The target is a rhodanese domain-containing protein from Eubacteriales.

Target sequence: MKLLLKKYLIKYEDIKDEITVDVRTKEQYSENNVFKYNIPIMTKEEHDFLHRHLFWAEVIVIYGMIKNIKEITKDLIRVSHNKTKALIIGCSKGRLRSPTMWAYAKLIGINAKVLENGILGIKKY

Starting nanobody, numbered sequentially along the chain: QVQLQESGGGLVQAGGSLRLTCALSERTSSIFAAGWFRQPPGKEREFVASLSWSGGSTHYTDSVKGRFTISRDNAENTLYLQMNSLKTEDTAVYYCAALAPGSPSKPGLDVYWGQGTQVTVSS

Every structure and outcome here is a computed prediction, with no laboratory measurement behind it.

Q: In round 1, does L109Y impair the nanobody's binding to the target?

A: Yes, predicted binding is greatly impaired. In the binder's CDR3 loop, L109 rests against target F49, I60 and Y63, whereas the tyrosine variant cannot be placed reliably. The larger, more polar side chain may not fit this hydrophobic patch in the present setting. The starting design remains the current lead.

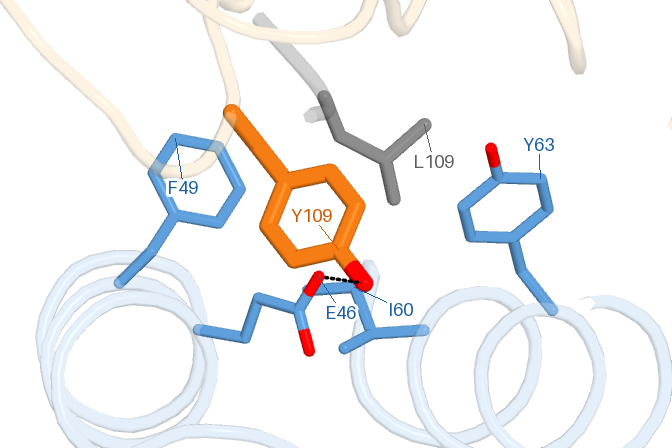
L109Y is shown with the old side chain gray, the new one orange, and target E46, F49, I60 and Y63 blue. The close-ups each come from a single predicted structure, whose polar contacts are dashed; the text goes by what most predictions agree on, which may be fewer bonds.

Q: How do G108L and V111L together alter the interaction?

A: The modelled interaction is sharply diminished. In CDR3, G108 grazes target Y63 and V111 lies against target F49, H53 and W56. With both leucines, no dependable binding mode emerges. Either added bulk could be responsible, and this round cannot separate them.

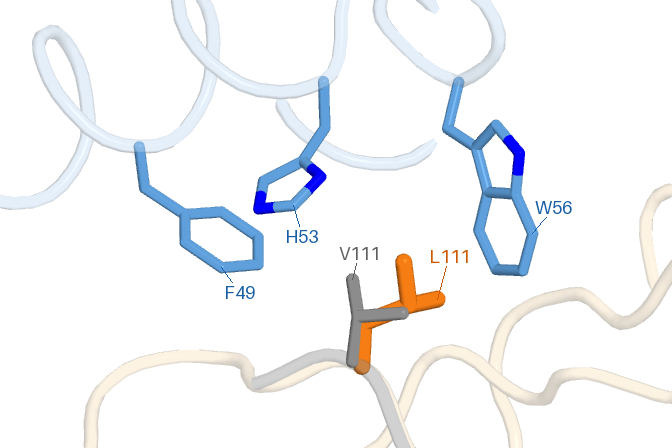
V111L is shown with target F49, H53 and W56.

Q: What is the impact of H59V on binding strength?

A: Predicted strength decreases. Binder H59, in CDR2, has no consistent target partner, and the valine variant's placement is uncertain. The contacts do not explain the loss.

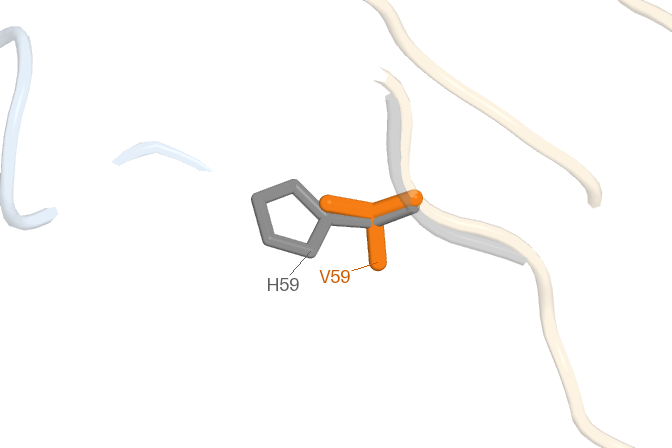
H59V is laid onto the current lead's pose, with no target residue close enough to draw.

Q: Suppose L99Y is introduced. What happens to binding?

A: It is expected to weaken greatly. L99 in CDR3 nestles among target F49, W56 and V59, and with tyrosine the complex is no longer well defined. This nonpolar site may lack room for a ring and a hydroxyl.

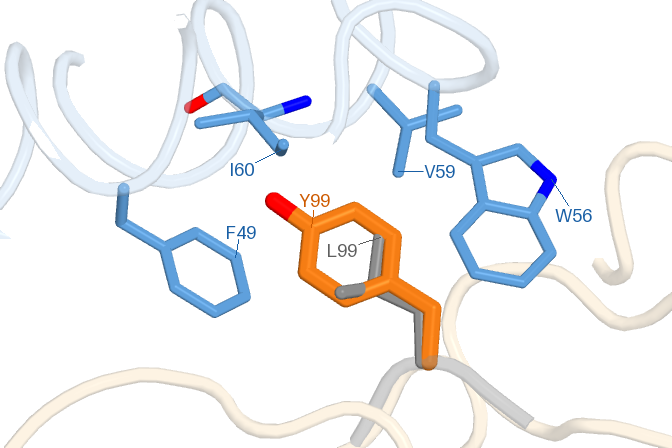
L99Y is overlaid on the current lead's pose beside target F49, W56, V59 and I60.

Q: Does L109G impair binding?

A: Yes, computed binding is severely impaired. Glycine removes the CDR3 side chain that meets target F49, I60 and Y63, and no convincing arrangement remains. Lost hydrophobic contact and a floppier loop are both plausible causes.

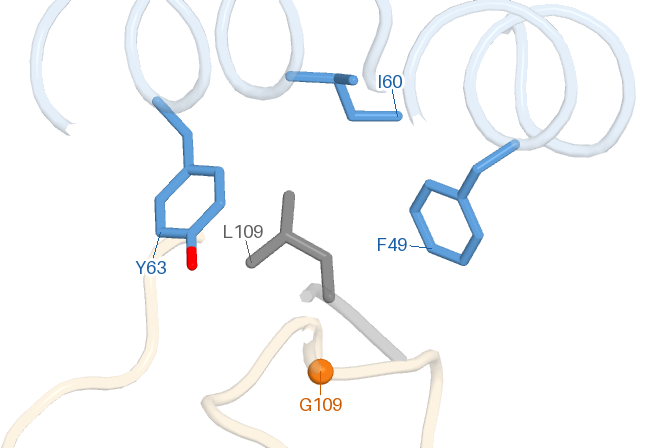
L109G is laid onto the current lead's pose with target F49, I60 and Y63.

Q: How does A98P alter the interaction?

A: The predicted interaction is much diminished. A98 in CDR3 only brushes target W56, yet the proline variant has no reliable placement. Proline restricts the backbone and removes an amide hydrogen, which may disturb the neighbouring binder residue L99.

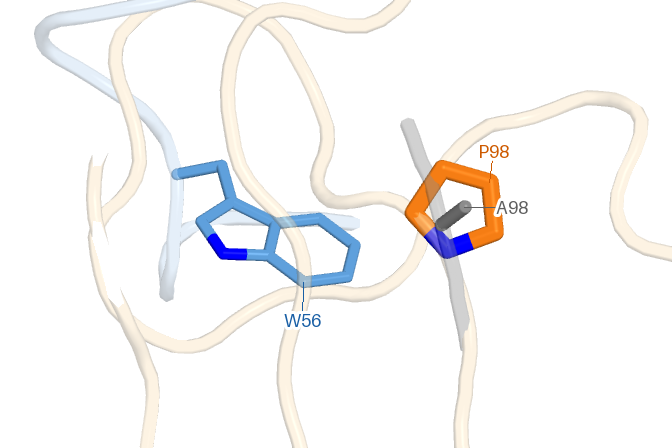
A98P is overlaid on the current lead's pose near target W56.

Q: What impact does G35K have on binding strength?

A: Modelled strength falls steeply. G35 in CDR1 lightly touches target W56, and with lysine the binding geometry becomes uncertain. A long, charged side chain probably suits neither the space nor the aromatic surroundings.

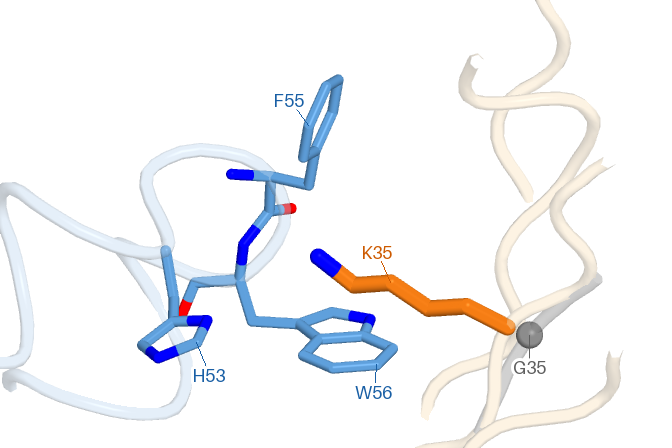
G35K is laid onto the current lead's pose with target H53, F55 and W56.

Q: Suppose V111L is introduced alone. What happens to binding?

A: It is predicted to weaken greatly. The CDR3 valine fits against target F49, H53 and W56, while leucine yields no trustworthy complex. This mutation is thus damaging even without G108L, suggesting that the site prefers a compact side chain.

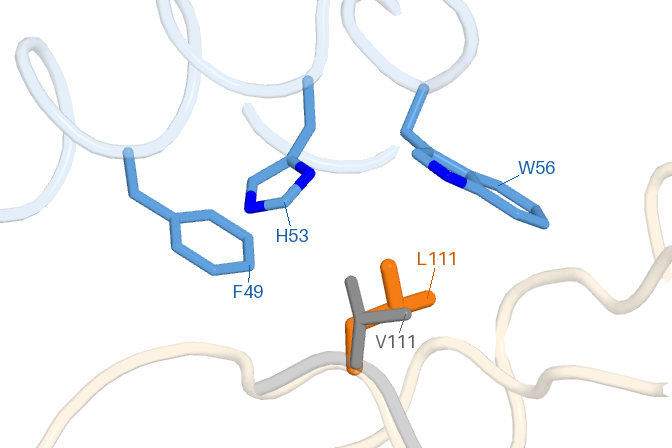
V111L appears beside target F49, H53 and W56.

Q: Does L99I impair binding?

A: Yes, predicted binding is heavily impaired. The CDR3 leucine contacts target F49, W56 and V59, but the isoleucine variant cannot be positioned with confidence. The two are equal in size and differ in branching, so this result and L99Y point to a need for leucine's shape.

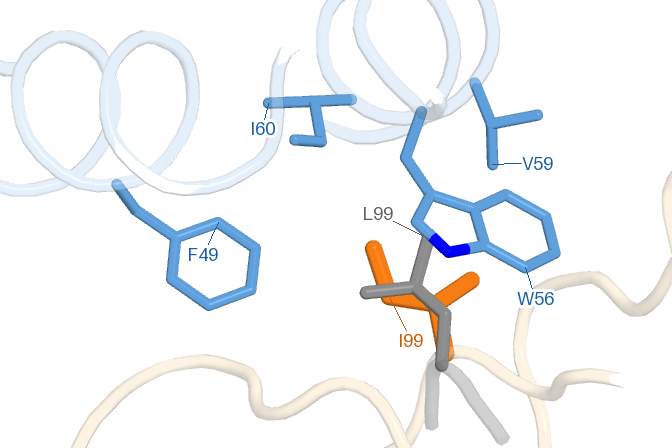
L99I is shown with target F49, W56, V59 and I60.

Q: How does G35I alter the interaction?

A: The computed interaction is greatly diminished. The CDR1 glycine's faint contact with target W56 gives way to an unresolved binding mode. Since charged and hydrophobic replacements both fare badly, crowding is the likelier explanation.

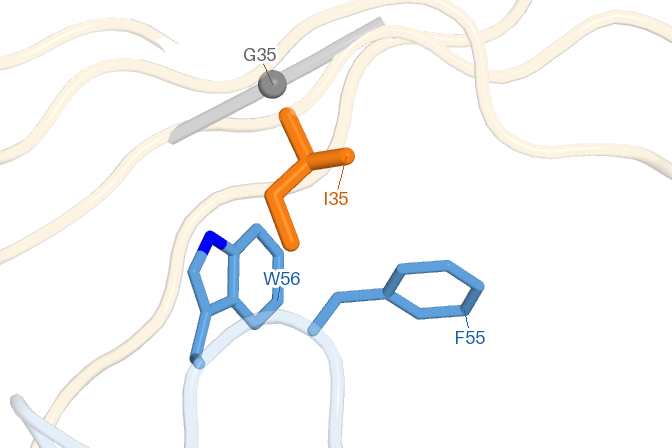
G35I is overlaid on the current lead's pose beside target F55 and W56.

Q: What is the impact of S50I on binding strength?

A: Predicted strength decreases. S50 in CDR2 sits against target W56, and isoleucine leaves the docking in doubt. A small polar group may suit the edge of that tryptophan better than a branched hydrocarbon.

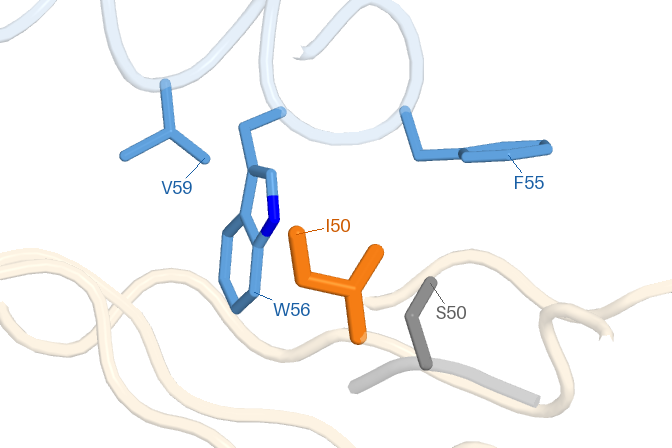
S50I is shown with target F55, W56 and V59.

Q: Suppose A34I is introduced. What happens to binding?

A: It is expected to improve. Alanine and isoleucine at this CDR1 position both just skim target W56, so the contacts do not explain the gain. The larger side chain might instead firm up the nanobody's own packing. A34I is carried forward in the current lead.

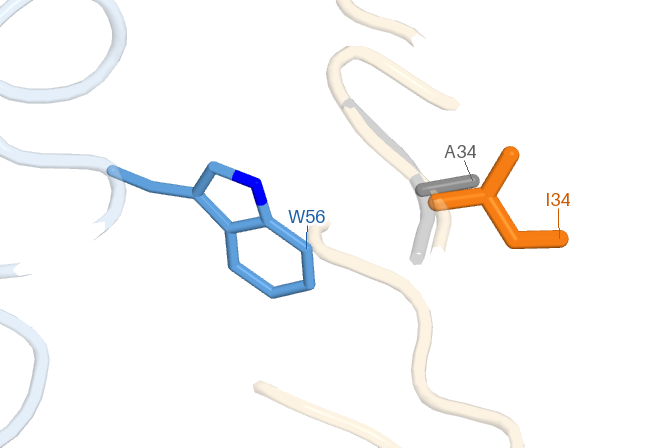
A34I appears beside target W56.

Q: Do F32L and L109Y together impair binding?

A: No, they improve predicted binding. In CDR1, L32 keeps the contact F32 has with target Y63. In CDR3, Y109 retains leucine's contacts with target F49, I60 and Y63, reaches target E46, and hydrogen-bonds to the backbone of target I60.

Elsewhere, binder A33 now meets target V59, binder P101 meets target Y63, and binder H59 hydrogen-bonds to target E58. Binder L99 loses target V59 and I60, and binder V111 loses target H53.

L109Y alone does badly in round 1, so F32L, A34I or both may help accommodate the ring. Neither new mutation can take sole credit, and both join the current lead.

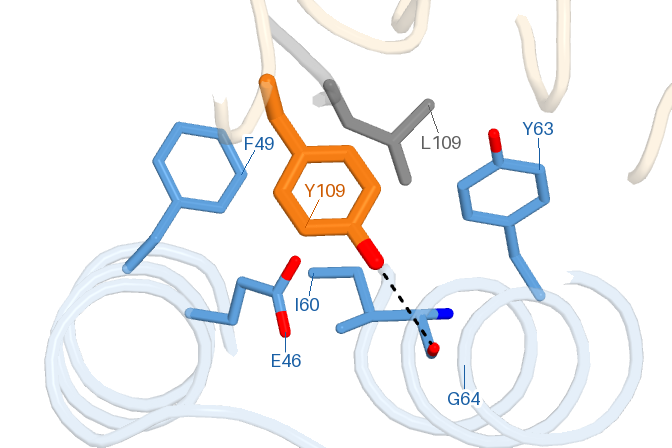
L109Y is shown with target E46, F49, I60, Y63 and G64.

Q: How does G108R alter the interaction?

A: The modelled interaction is diminished. G108 in CDR3 now grazes target E46. Arginine presses against that glutamate and forms a salt bridge, but also comes close to the positive target K67. Repulsion, or the loss of glycine's backbone freedom, may outweigh the new pairing. The current lead keeps G108.

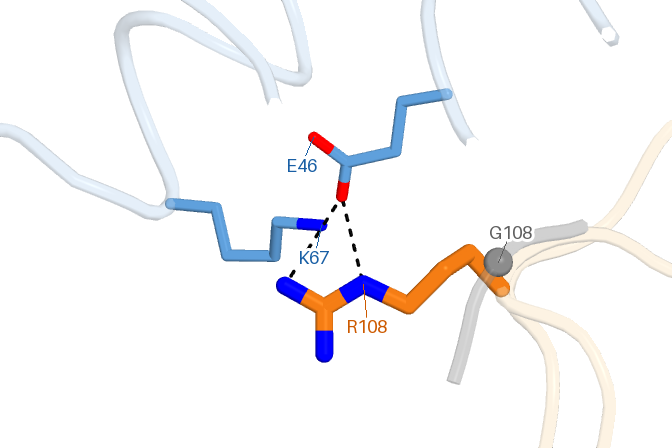
G108R appears with target E46 and K67.

Q: What impact does L32W have on binding strength?

A: Computed strength drops sharply. L32 in CDR1 leans on target Y63, while the tryptophan variant finds no dependable position. Leucine and phenylalanine are both accommodated here, so tryptophan is probably too bulky. The current lead keeps L32.

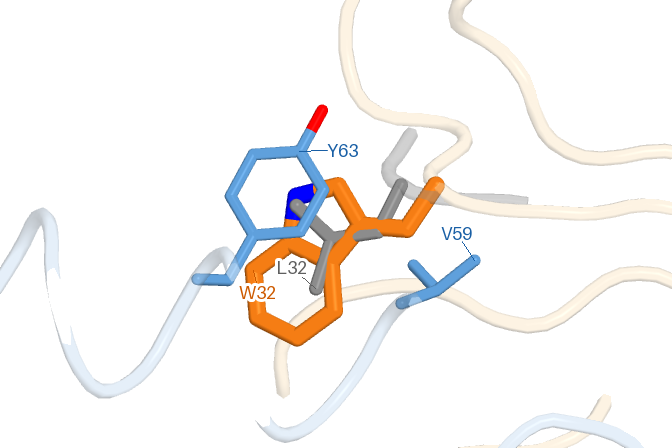
L32W is shown with target V59 and Y63.

Q: Suppose H59V is introduced into the current lead. What happens to binding?

A: It is predicted to improve. The CDR2 histidine's hydrogen bond to target E58 is replaced by valine's light touch on target F55, and binder S50 gains a hydrogen bond to target W56. The smaller residue may let CDR2 settle more favourably. The same mutation hurts in round 3, so its effect appears to depend on the intervening changes. H59V is kept.

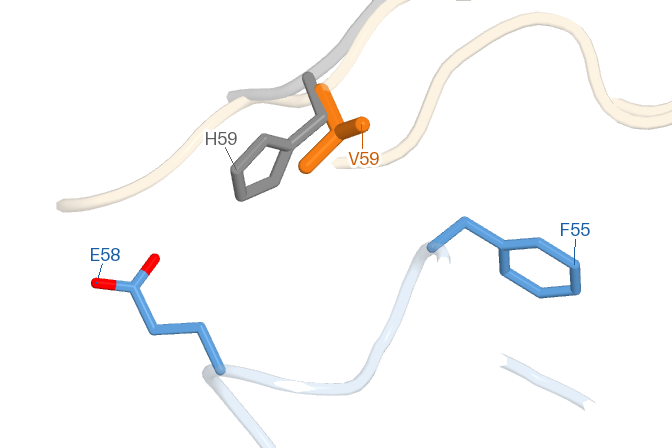
H59V appears beside target F55 and E58.

The best design overall carries F32L, A34I, H59V and L109Y. It is predicted to bind far better than the starting nanobody, with a confidently modelled interface.

Final sequence: QVQLQESGGGLVQAGGSLRLTCALSERTSSILAIGWFRQPPGKEREFVASLSWSGGSTVYTDSVKGRFTISRDNAENTLYLQMNSLKTEDTAVYYCAALAPGSPSKPGYDVYWGQGTQVTVSS

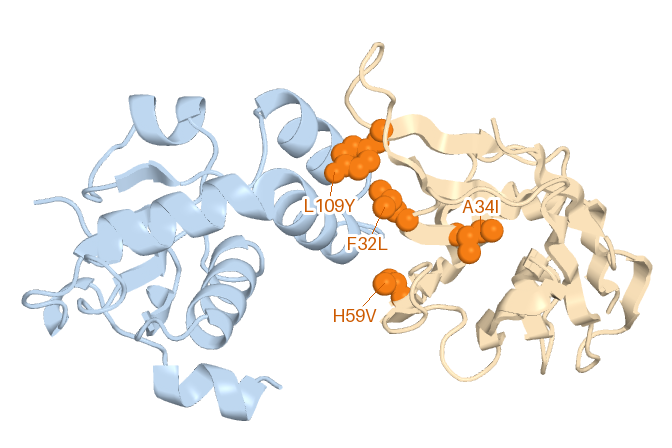
The whole final complex shows the target in pale blue and the binder in pale orange, with side chains that differ from the start as orange spheres.

For this target, the predictions favor closely fitted hydrophobic side chains over a largely aromatic surface. In CDR3, that means leucine at 99 and valine at 111 against target F49 and W56. Alongside binder L32 and I34, it also means tyrosine at 109, spanning the target's helical residues E46, F49, I60 and Y63. Binder L32 and P101 add nonpolar contact with target Y63.

The target's loop residues F55 and W56 are covered by the binder's aromatic framework residue F37, with binder F47 on the former and the small binder A33 on the latter and on target V59. Serines at binder positions 50 and 57 supply hydrogen bonds to target W56 and E58, respectively.

The predictions disfavor bulky replacements for binder G35 and S50, tryptophan at 32, proline at 98, arginine at 108, and even the conservative swaps L99I and V111L. They favor tyrosine at 109 and valine at 59 only in the company of other retained mutations, so a change that loses in one background can be worth retesting in another.